The target is a bacterial protein containing a winged helix-turn-helix domain, and the binder is a nanobody that meets it at a largely helical site. All of the structures and binding outcomes described here come from computation, and none has been measured.

Target sequence: MSIPKHDQIRVPALSLLADRGQLKLREFEQPLAKYFGLSDSEVQEEYDSGNGKIFYDRISWALSYMNMAGLLNKPKWGVYEINELGKERLKAPEVLNQFIAAQFTEQQVTWFNKPDSPVKRK

Starting nanobody sequence: EVQLVESGGGLVQPGGSLRLSCAASGYDLSLYRRGWYRQAPGKGREFVAAIYVFGSTDYADSVKGRFTISRDNSKNTVYLQMNSLRAEDTAVYYCAAARSAYSPFRYWGQGTQVTVSS

Folding the sequences together gives this model.
Amino acid sequence: MSIPKHDQIRVPALSLLADRGQLKLREFEQPLAKYFGLSDSEVQEEYDSGNGKIFYDRISWALSYMNMAGLLNKPKWGVYEINELGKERLKAPEVLNQFIAAQFTEQQVTWFNKPDSPVKRK
Amino acid sequence: EVQLVESGGGLVQPGGSLRLSCAASGYDLSLYRRGWYRQAPGKGREFVAAIYVFGSTDYADSVKGRFTISRDNSKNTVYLQMNSLRAEDTAVYYCAAARSAYSPFRYWGQGTQVTVSS
Repeated sequence: MSIPKHDQIRVPALSLLADRGQLKLREFEQPLAKYFGLSDSEVQEEYDSGNGKIFYDRISWALSYMNMAGLLNKPKWGVYEINELGKERLKAPEVLNQFIAAQFTEQQVTWFNKPDSPVKRK
Repeated sequence: EVQLVESGGGLVQPGGSLRLSCAASGYDLSLYRRGWYRQAPGKGREFVAAIYVFGSTDYADSVKGRFTISRDNSKNTVYLQMNSLRAEDTAVYYCAAARSAYSPFRYWGQGTQVTVSS
């Protein structure tokens, strides 16, 4: 499958926020789809269950993980921006996923697995 | 190893145009911030223009409206279109790259000479 996983989306999504400042979740989809070279059918592809679009859901997961790791602010409902820690971490993007993994506790992992969470673990 | 190679420099009369190119090799720079600096004789290196990963740009005041930076990630290349050239634009032009929007410019090309003279 050519649709990127959420941990492949994190650096491009942070870079998009660095370019644009503040974005709502749905505003990430088209610039990131273009970056990854996704076709329209890949962007619209849904889980076999019919429970939403795979790419959009993975963008949501990428943002949720970065927010819980302390890299983002939410200045208004539904709006994301990169914060000072996020800017510092983006200086060494090749280790961003390692940094994020180190921030999670057992309690946070349990929260992420709740059925109604926007972030789900496989 | 990231390598940057400038081209397109030369001699041009005032009011003329040149297009500089900076091809990168050794690594895909699509998530890098790219930029141009210049250095005139006896002066320090001066910022000219930068382009961010998703297309936002910055320009030095002295070149706004005359110079345009652009990028083509499929060719790993950035361009500087220089119009309405003036004698004070005479310099060696260096392209540069930074790992991300907030990283310092760490990678530099060899430079290409631009001379604006009648």

Residues are numbered sequentially along each chain, without an antibody numbering scheme. One part of the target site comprises Val11, Pro12, Ser15, Leu16, Asp19, Arg20, Pro31, Leu32 and Tyr35. The other runs from Ala18 to Ile82, Lys87, Leu90, Lys91 and Pro93, with Glu94 alongside. In the starting model, the nanobody's CDR1 and CDR2 loops cover the first part and CDR3 covers the second. Each design is built on the current lead, the best design up to that point, and compared with it.

The first substitution is Y52G, in CDR2, and the variant is predicted to bind the target better than the starting nanobody. Tyr52 only grazes the target's Asp19, and glycine does the same. The difference appears at the binder's Ser56, which gives up a hydrogen bond to the Asp19 backbone but now packs against that residue and hydrogen-bonds to it through both its own backbone and its side chain. Removing the ring may let the loop settle more favorably around the aspartate. Y52G is carried forward.

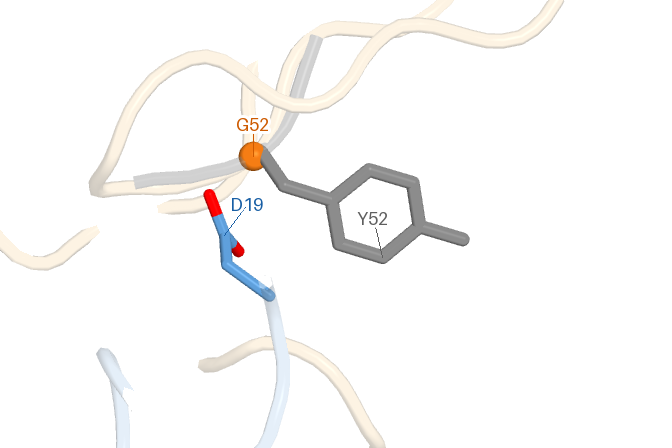
Y52G near the target's Asp19, with the old side chain in gray, the new one in orange and target residues in blue. These views use one predicted model apiece and draw its polar contacts as dashes; the text follows the consensus of the predictions, so the two can differ.

For V53A, the next position along CDR2, the computed call is that binding goes up. Valine packs against the target's Ser15 and makes a backbone hydrogen bond to Asp19. Alanine keeps the bond and loses the packing, so the contacts alone do not explain the gain. Possibly the loop is more comfortable without a branched side chain here. The current lead now carries Y52G and V53A.

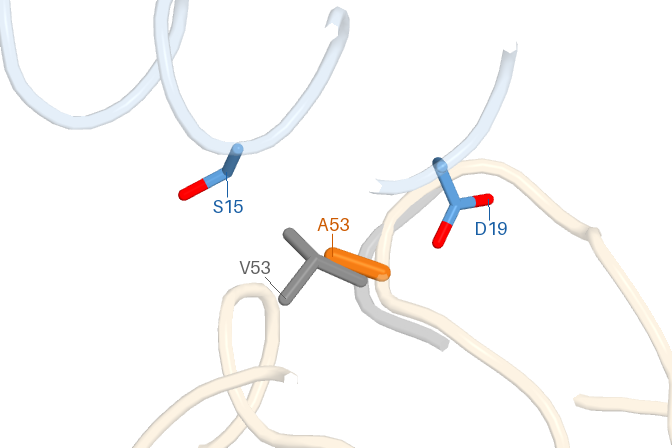
V53A with the target's Ser15 and Asp19.

Swap in S56D and the nanobody is expected to be a weaker binder. Aspartate retains the backbone hydrogen bond and packing with the target's Asp19, but the bond from the serine hydroxyl is gone. It also puts one carboxylate against another, and that repulsion probably outweighs the packing gained by the binder's Leu31 on Val11 and Phe54 on Pro12. Ser56 stays.

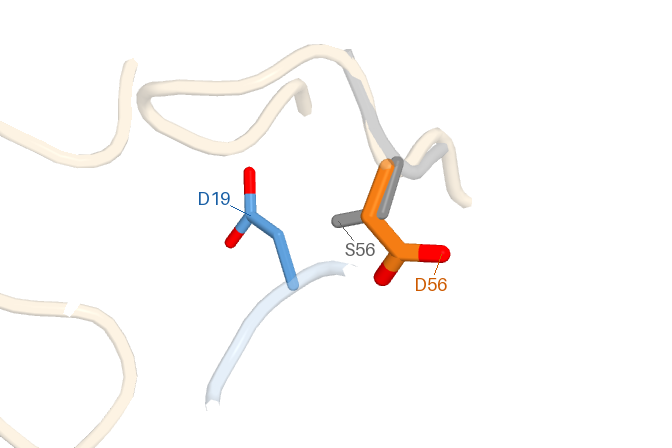
S56D beside the target's Asp19.

Next to the current lead, a design combining S56N in CDR2 with S100Y in CDR3 is predicted to bind far worse. In the lead, Ser56 engages the target's Asp19, while Ser100 packs on Leu90 and hydrogen-bonds to its backbone. The variant cannot be placed on the target with confidence, so there are no new contacts to interpret. A tyrosine may be too large for the space that Ser100 occupies, but either substitution could be responsible, and both are dropped.

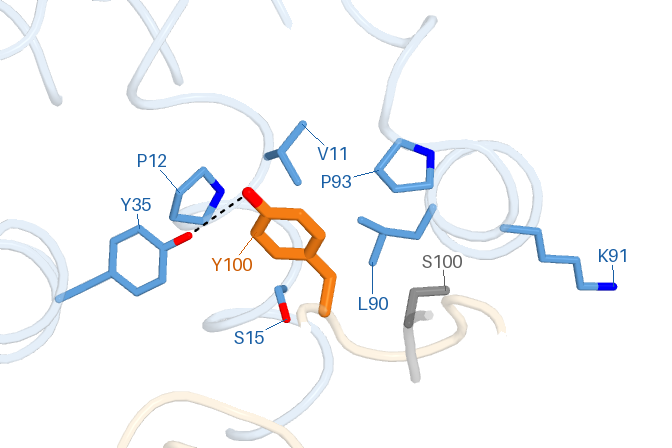
S100Y with target residues including Pro12, Tyr35, Leu90, Lys91 and Pro93.

With S100W and S103V together in CDR3, the prediction is that binding falls sharply. The two serines hydrogen-bond to the backbone of the target's Leu90 and Lys91, respectively, and neither replacement has a hydroxyl to offer. Again no reliable pose emerges. Small polar side chains plausibly suit this exposed stretch of backbone, although the paired change cannot show which serine matters more.

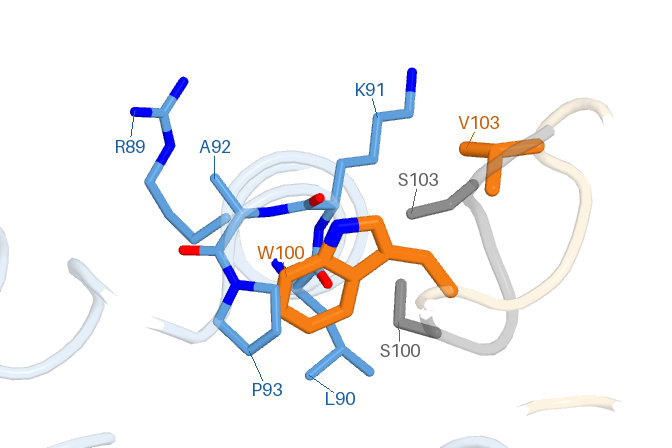
S100W and S103V, laid onto the earlier design's pose, near the target's Arg89 through Pro93.

Introduce P104S and the nanobody is modelled to bind much like the current lead. Neither proline nor serine at this CDR3 position holds a steady contact with the target. Replacing proline generally frees the backbone, but here that has no evident effect, and the lead is unchanged.

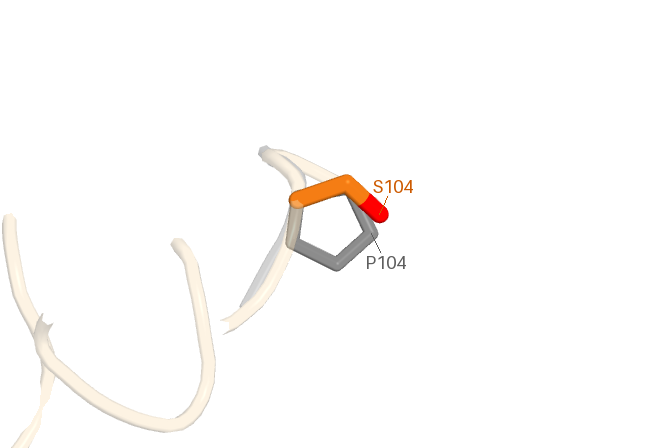
P104S, with no target residue close enough to be drawn.

The Y102L variant, also in CDR3, is predicted to bind far worse than the current lead. Tyr102 lies against the target's Ala18, Lys87, Leu90 and Lys91, whereas leucine reaches only Lys87. The binder's Arg99 loses its packing on Pro93 as well. Lysines have long hydrocarbon stems that can line a site for an aromatic ring, and the shorter, branched leucine seems unable to span this one. Tyrosine is kept.

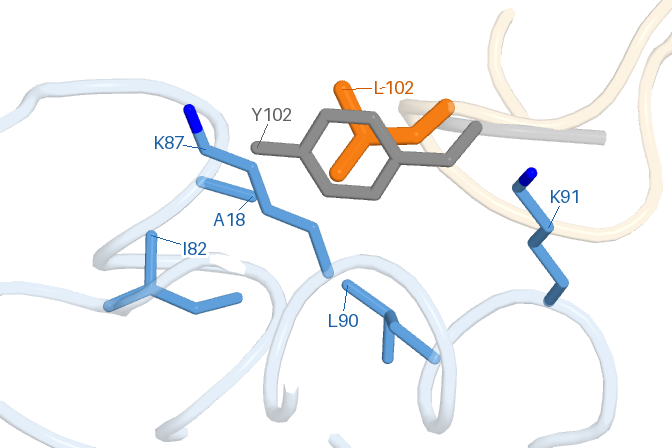
Y102L among the target's Ala18, Ile82, Lys87, Leu90 and Lys91.

For R99D, computed binding is steeply down. Arg99, in CDR3, packs on the target's Pro93 and forms a salt bridge with Glu94. Aspartate loses the bridge and scarcely reaches the proline, and elsewhere the binder's Phe54 loses contact with Leu32. The substitution both shortens the side chain and reverses its charge, and this design alone cannot separate the two effects. It is not adopted.

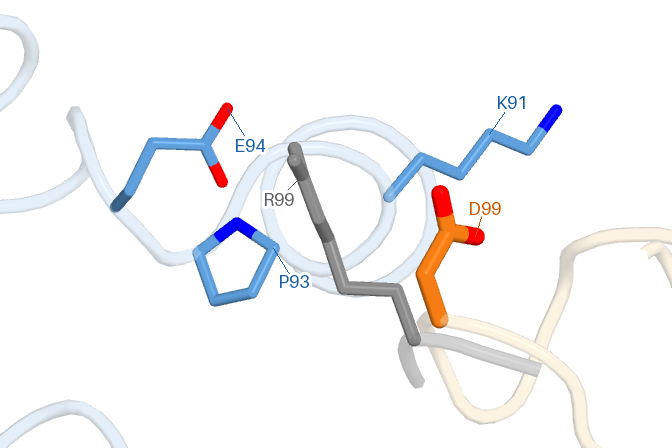
R99D near the target's Lys91, Pro93 and Glu94.

Put F54G into CDR2 and the result is expected to be a much weaker binder. The Phe54 ring packs against the target's Ser15, Leu16, Asp19, Pro31, Leu32 and Tyr35, while its backbone hydrogen-bonds to Asp19 and Arg20. With glycine, the model finds no dependable way to seat the nanobody. The likely reason is that the ring anchors CDR2 in a largely hydrophobic pocket, which glycine leaves empty.

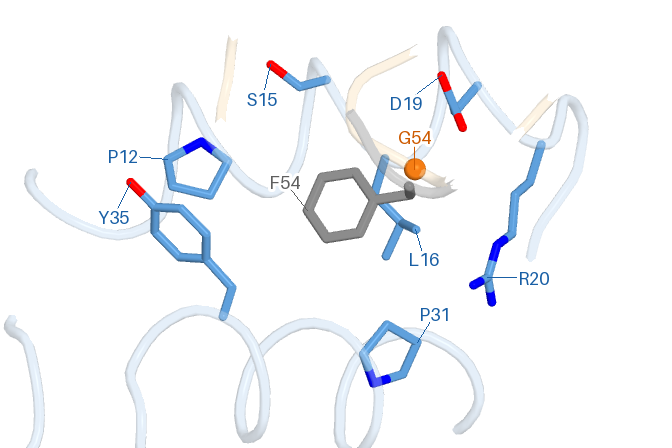
F54G, laid onto the earlier design's pose, with target residues including Ser15, Leu16, Asp19, Pro31 and Tyr35.

Compared with the current lead, F54V is predicted to bind far worse. Valine also leaves the pose uncertain, so none of the packing of Phe54 can be counted on. Hydrophobic character alone appears insufficient, presumably because valine lacks the reach and flat face needed to meet the target's Leu16, Pro31 and Tyr35 together. Phe54 remains.

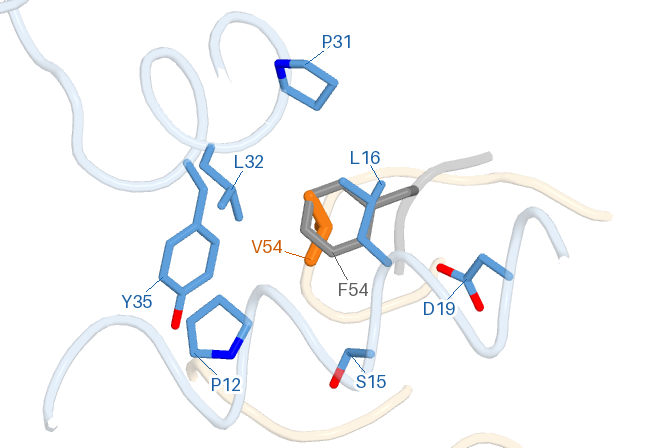
F54V with target residues including Leu16, Pro31, Leu32 and Tyr35.

The computed verdict on R99G with Y102R is a large drop in binding. Glycine removes the side chain that meets the target's Pro93 and Glu94, and arginine replaces the ring lying against Lys87 and Lys91 with a positive charge. Either change could unsettle CDR3. Without a trustworthy pose the loss cannot be divided between them, and the pair is discarded.

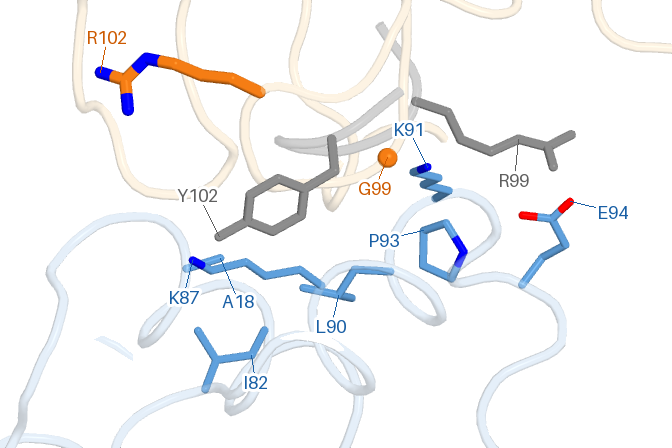
R99G and Y102R with target residues including Lys87, Lys91, Pro93 and Glu94.

Swap in R99E and P104S together and the nanobody is predicted to be a stronger binder. Glu99 keeps the packing on the target's Pro93 but gives up the salt bridge with Glu94, and Ser104 still makes no steady contact. Since P104S alone made little difference, glutamate is the likelier source of the gain, though it is not tested by itself.

The comparison with R99D is instructive. Both acids lose the salt bridge, and both designs lose the contact between the binder's Phe54 and the target's Leu32, so neither interaction seems essential. Glutamate is one methylene longer than aspartate and still rests on Pro93, which suggests that reach matters. The contacts do not show why it should surpass arginine. Both substitutions join Y52G and V53A in the current lead.

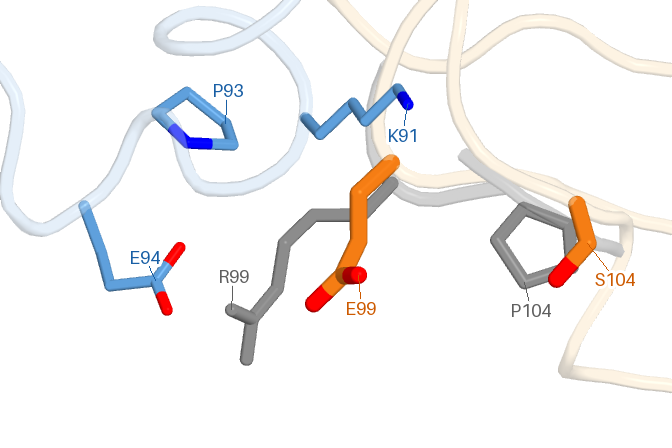
R99E and P104S with the target's Lys91, Pro93 and Glu94.

Against this new lead, the F54W variant binds worse in the prediction. Tryptophan keeps the ring's packing, extends it to the target's Pro12 and hydrogen-bonds to Ser15, while the binder's Leu31 picks up Val11. However, position 54 loses its backbone bonds to Asp19 and Arg20, the binder's Gly55 and Ser56 lose theirs to Asp19, and Tyr102 loses contact with Ile82. The larger ring seems to fit only by displacing the loop, so phenylalanine is retained.

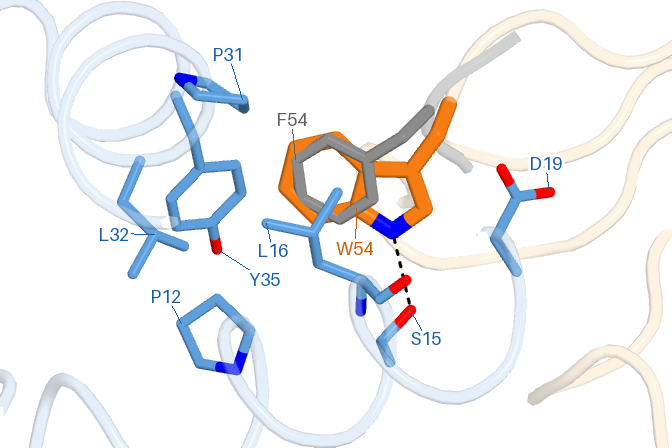
F54W with target residues including Pro12, Ser15, Leu16, Asp19 and Tyr35.

For G55D in CDR2, predicted binding is essentially flat. Aspartate makes the same backbone hydrogen bond to the target's Asp19 as glycine does, and the binder's Ala53 shows one too. Unlike Asp56, this acid does not pack against Asp19, which may be why its charge is tolerated. With no clear benefit, Gly55 stays.

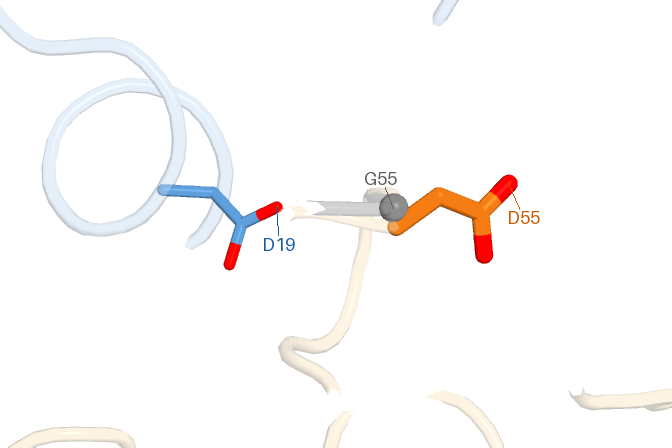
G55D near the target's Asp19.

With G52V, the nanobody is expected to end up a far weaker binder. Valine packs on the target's Asp19, which glycine only brushes, and the binder's Leu31 gains Val11 while Tyr102 loses Ile82. These modest shifts do not readily account for so large a decline. Valine branches right next to the backbone and may strain the loop. It is not kept.

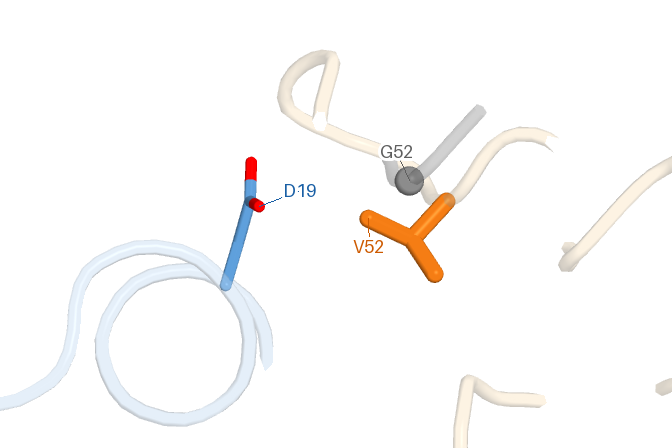
G52V beside the target's Asp19.

The G52L variant is predicted to bind about as well as the current lead. Leucine also packs on the target's Asp19, and the binder's Ser56 regains a hydrogen bond to that residue's backbone. Because leucine is larger than valine, position 52 cannot simply demand a small residue. Shape is the likelier issue, with leucine's more distant branch fitting where valine's branch and tyrosine's rigid ring do less well. Glycine is retained.

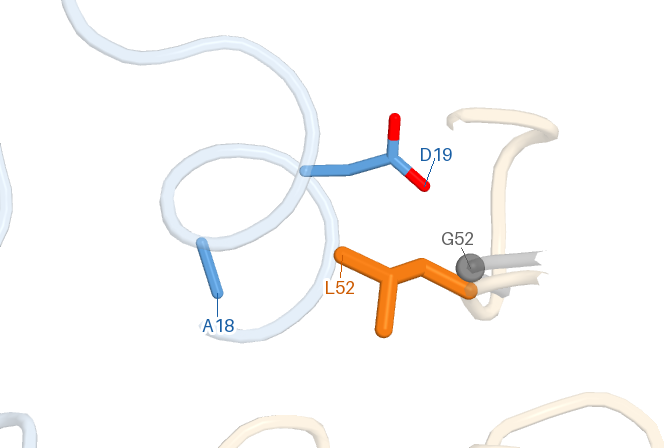
G52L with the target's Ala18 and Asp19.

For Y102R on its own, the computed call is that binding is far down. Of the target's Ala18, Ile82, Lys87, Leu90 and Lys91, all touched by tyrosine, arginine packs only on Lys87 and brings a like charge close to it. The binder's Phe54 also loses Tyr35, and Glu99 loses Pro93. Lost packing, probably compounded by repulsion, appears to loosen both parts of the interface. The lead is unchanged.

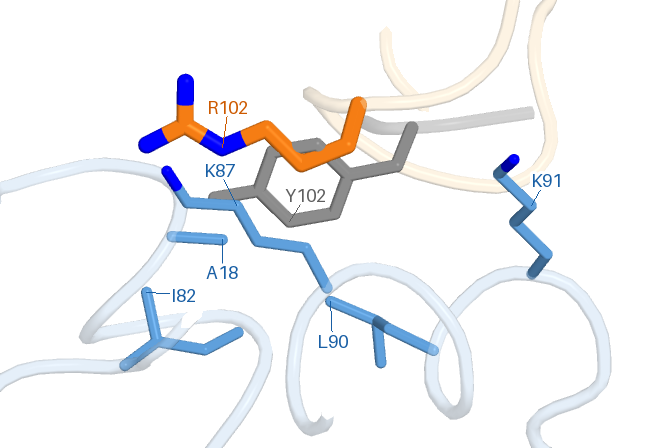
Y102R among the target's Ala18, Ile82, Lys87, Leu90 and Lys91.

Combine L31T in CDR1 with S56R in CDR2 and the nanobody is modelled to bind much as the current lead does. Thr31 keeps leucine's packing on the target's Pro12 and Tyr35 and adds Val11. Arg56 keeps the backbone bond and packing with Asp19, but loses the serine's side-chain bond and forms no salt bridge. The binder's Ala53 gains a backbone bond to Asp19, and Phe54 gains Pro12 and Leu32. The substitutions may each be neutral or may offset one another, and neither is carried forward.

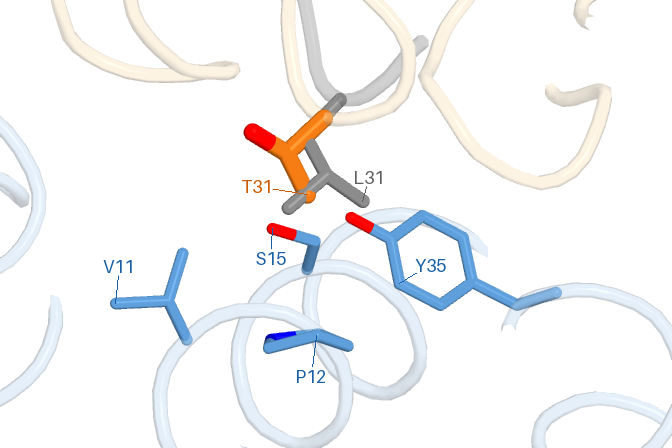
L31T with the target's Val11, Pro12, Ser15 and Tyr35.

Tried on the lead that now contains Glu99 and Ser104, Y102L is predicted to bind far worse. This time, replacing the ring that spans the target's Ala18, Ile82, Lys87, Leu90 and Lys91 leaves no convincing pose at all. The dependence on tyrosine evidently persists despite the changes elsewhere in CDR3.

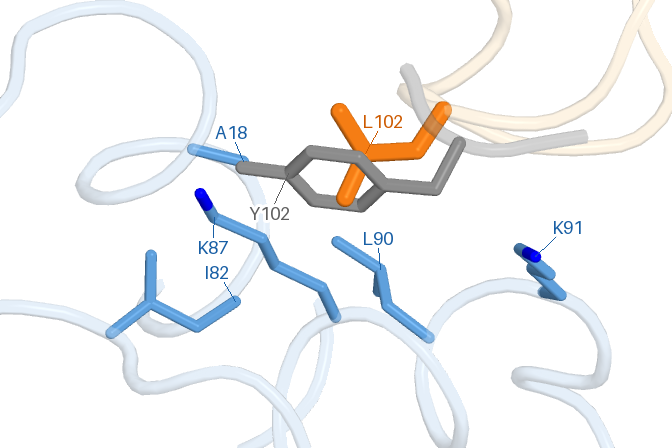
Y102L with the target's Ala18, Ile82, Lys87, Leu90 and Lys91.

The best design overall carries Y52G, V53A, R99E and P104S. It is predicted to bind far better than the starting nanobody, and its interface is modelled with confidence.

Final nanobody sequence: EVQLVESGGGLVQPGGSLRLSCAASGYDLSLYRRGWYRQAPGKGREFVAAIGAFGSTDYADSVKGRFTISRDNSKNTVYLQMNSLRAEDTAVYYCAAAESAYSSFRYWGQGTQVTVSS

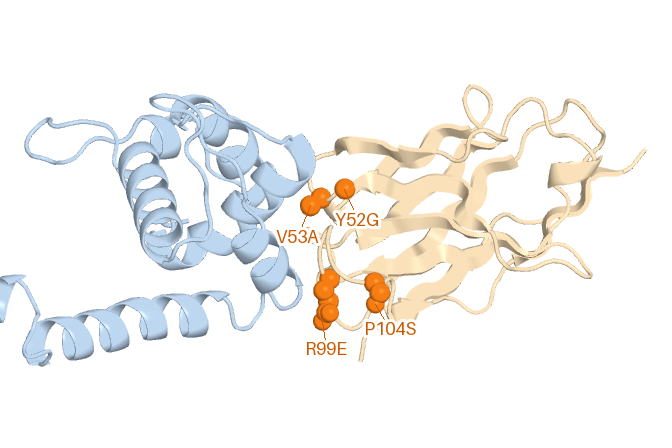
The whole final complex, with the target in pale blue, the nanobody in pale orange and the side chains that differ from the start as orange spheres.

For this target, the predictions favor a binder built around two aromatic anchors. Phe54 fills the pocket formed by the target's Ser15, Leu16, Pro31 and Tyr35, where glycine and valine appear too small and tryptophan too large. Tyr102 covers the target's Ala18, Ile82, Lys87, Leu90 and Lys91, where both leucine and positively charged arginine fare very poorly.

Around these anchors, the predictions favor a CDR2 that can hydrogen-bond to the target's Asp19, with glycine or leucine at binder position 52, alanine at 53 and serine at 56. Valine at 52 and aspartate at 56 are best avoided. In CDR3, position 99 seems to need enough length to rest on the target's Pro93, and glutamate does best, in combination with Ser104. The serines at 100 and 103 are worth keeping for their bonds to the target backbone, though bulkier replacements were tried only in paired substitutions. Positions 55 and 104, and possibly 31, appear more forgiving.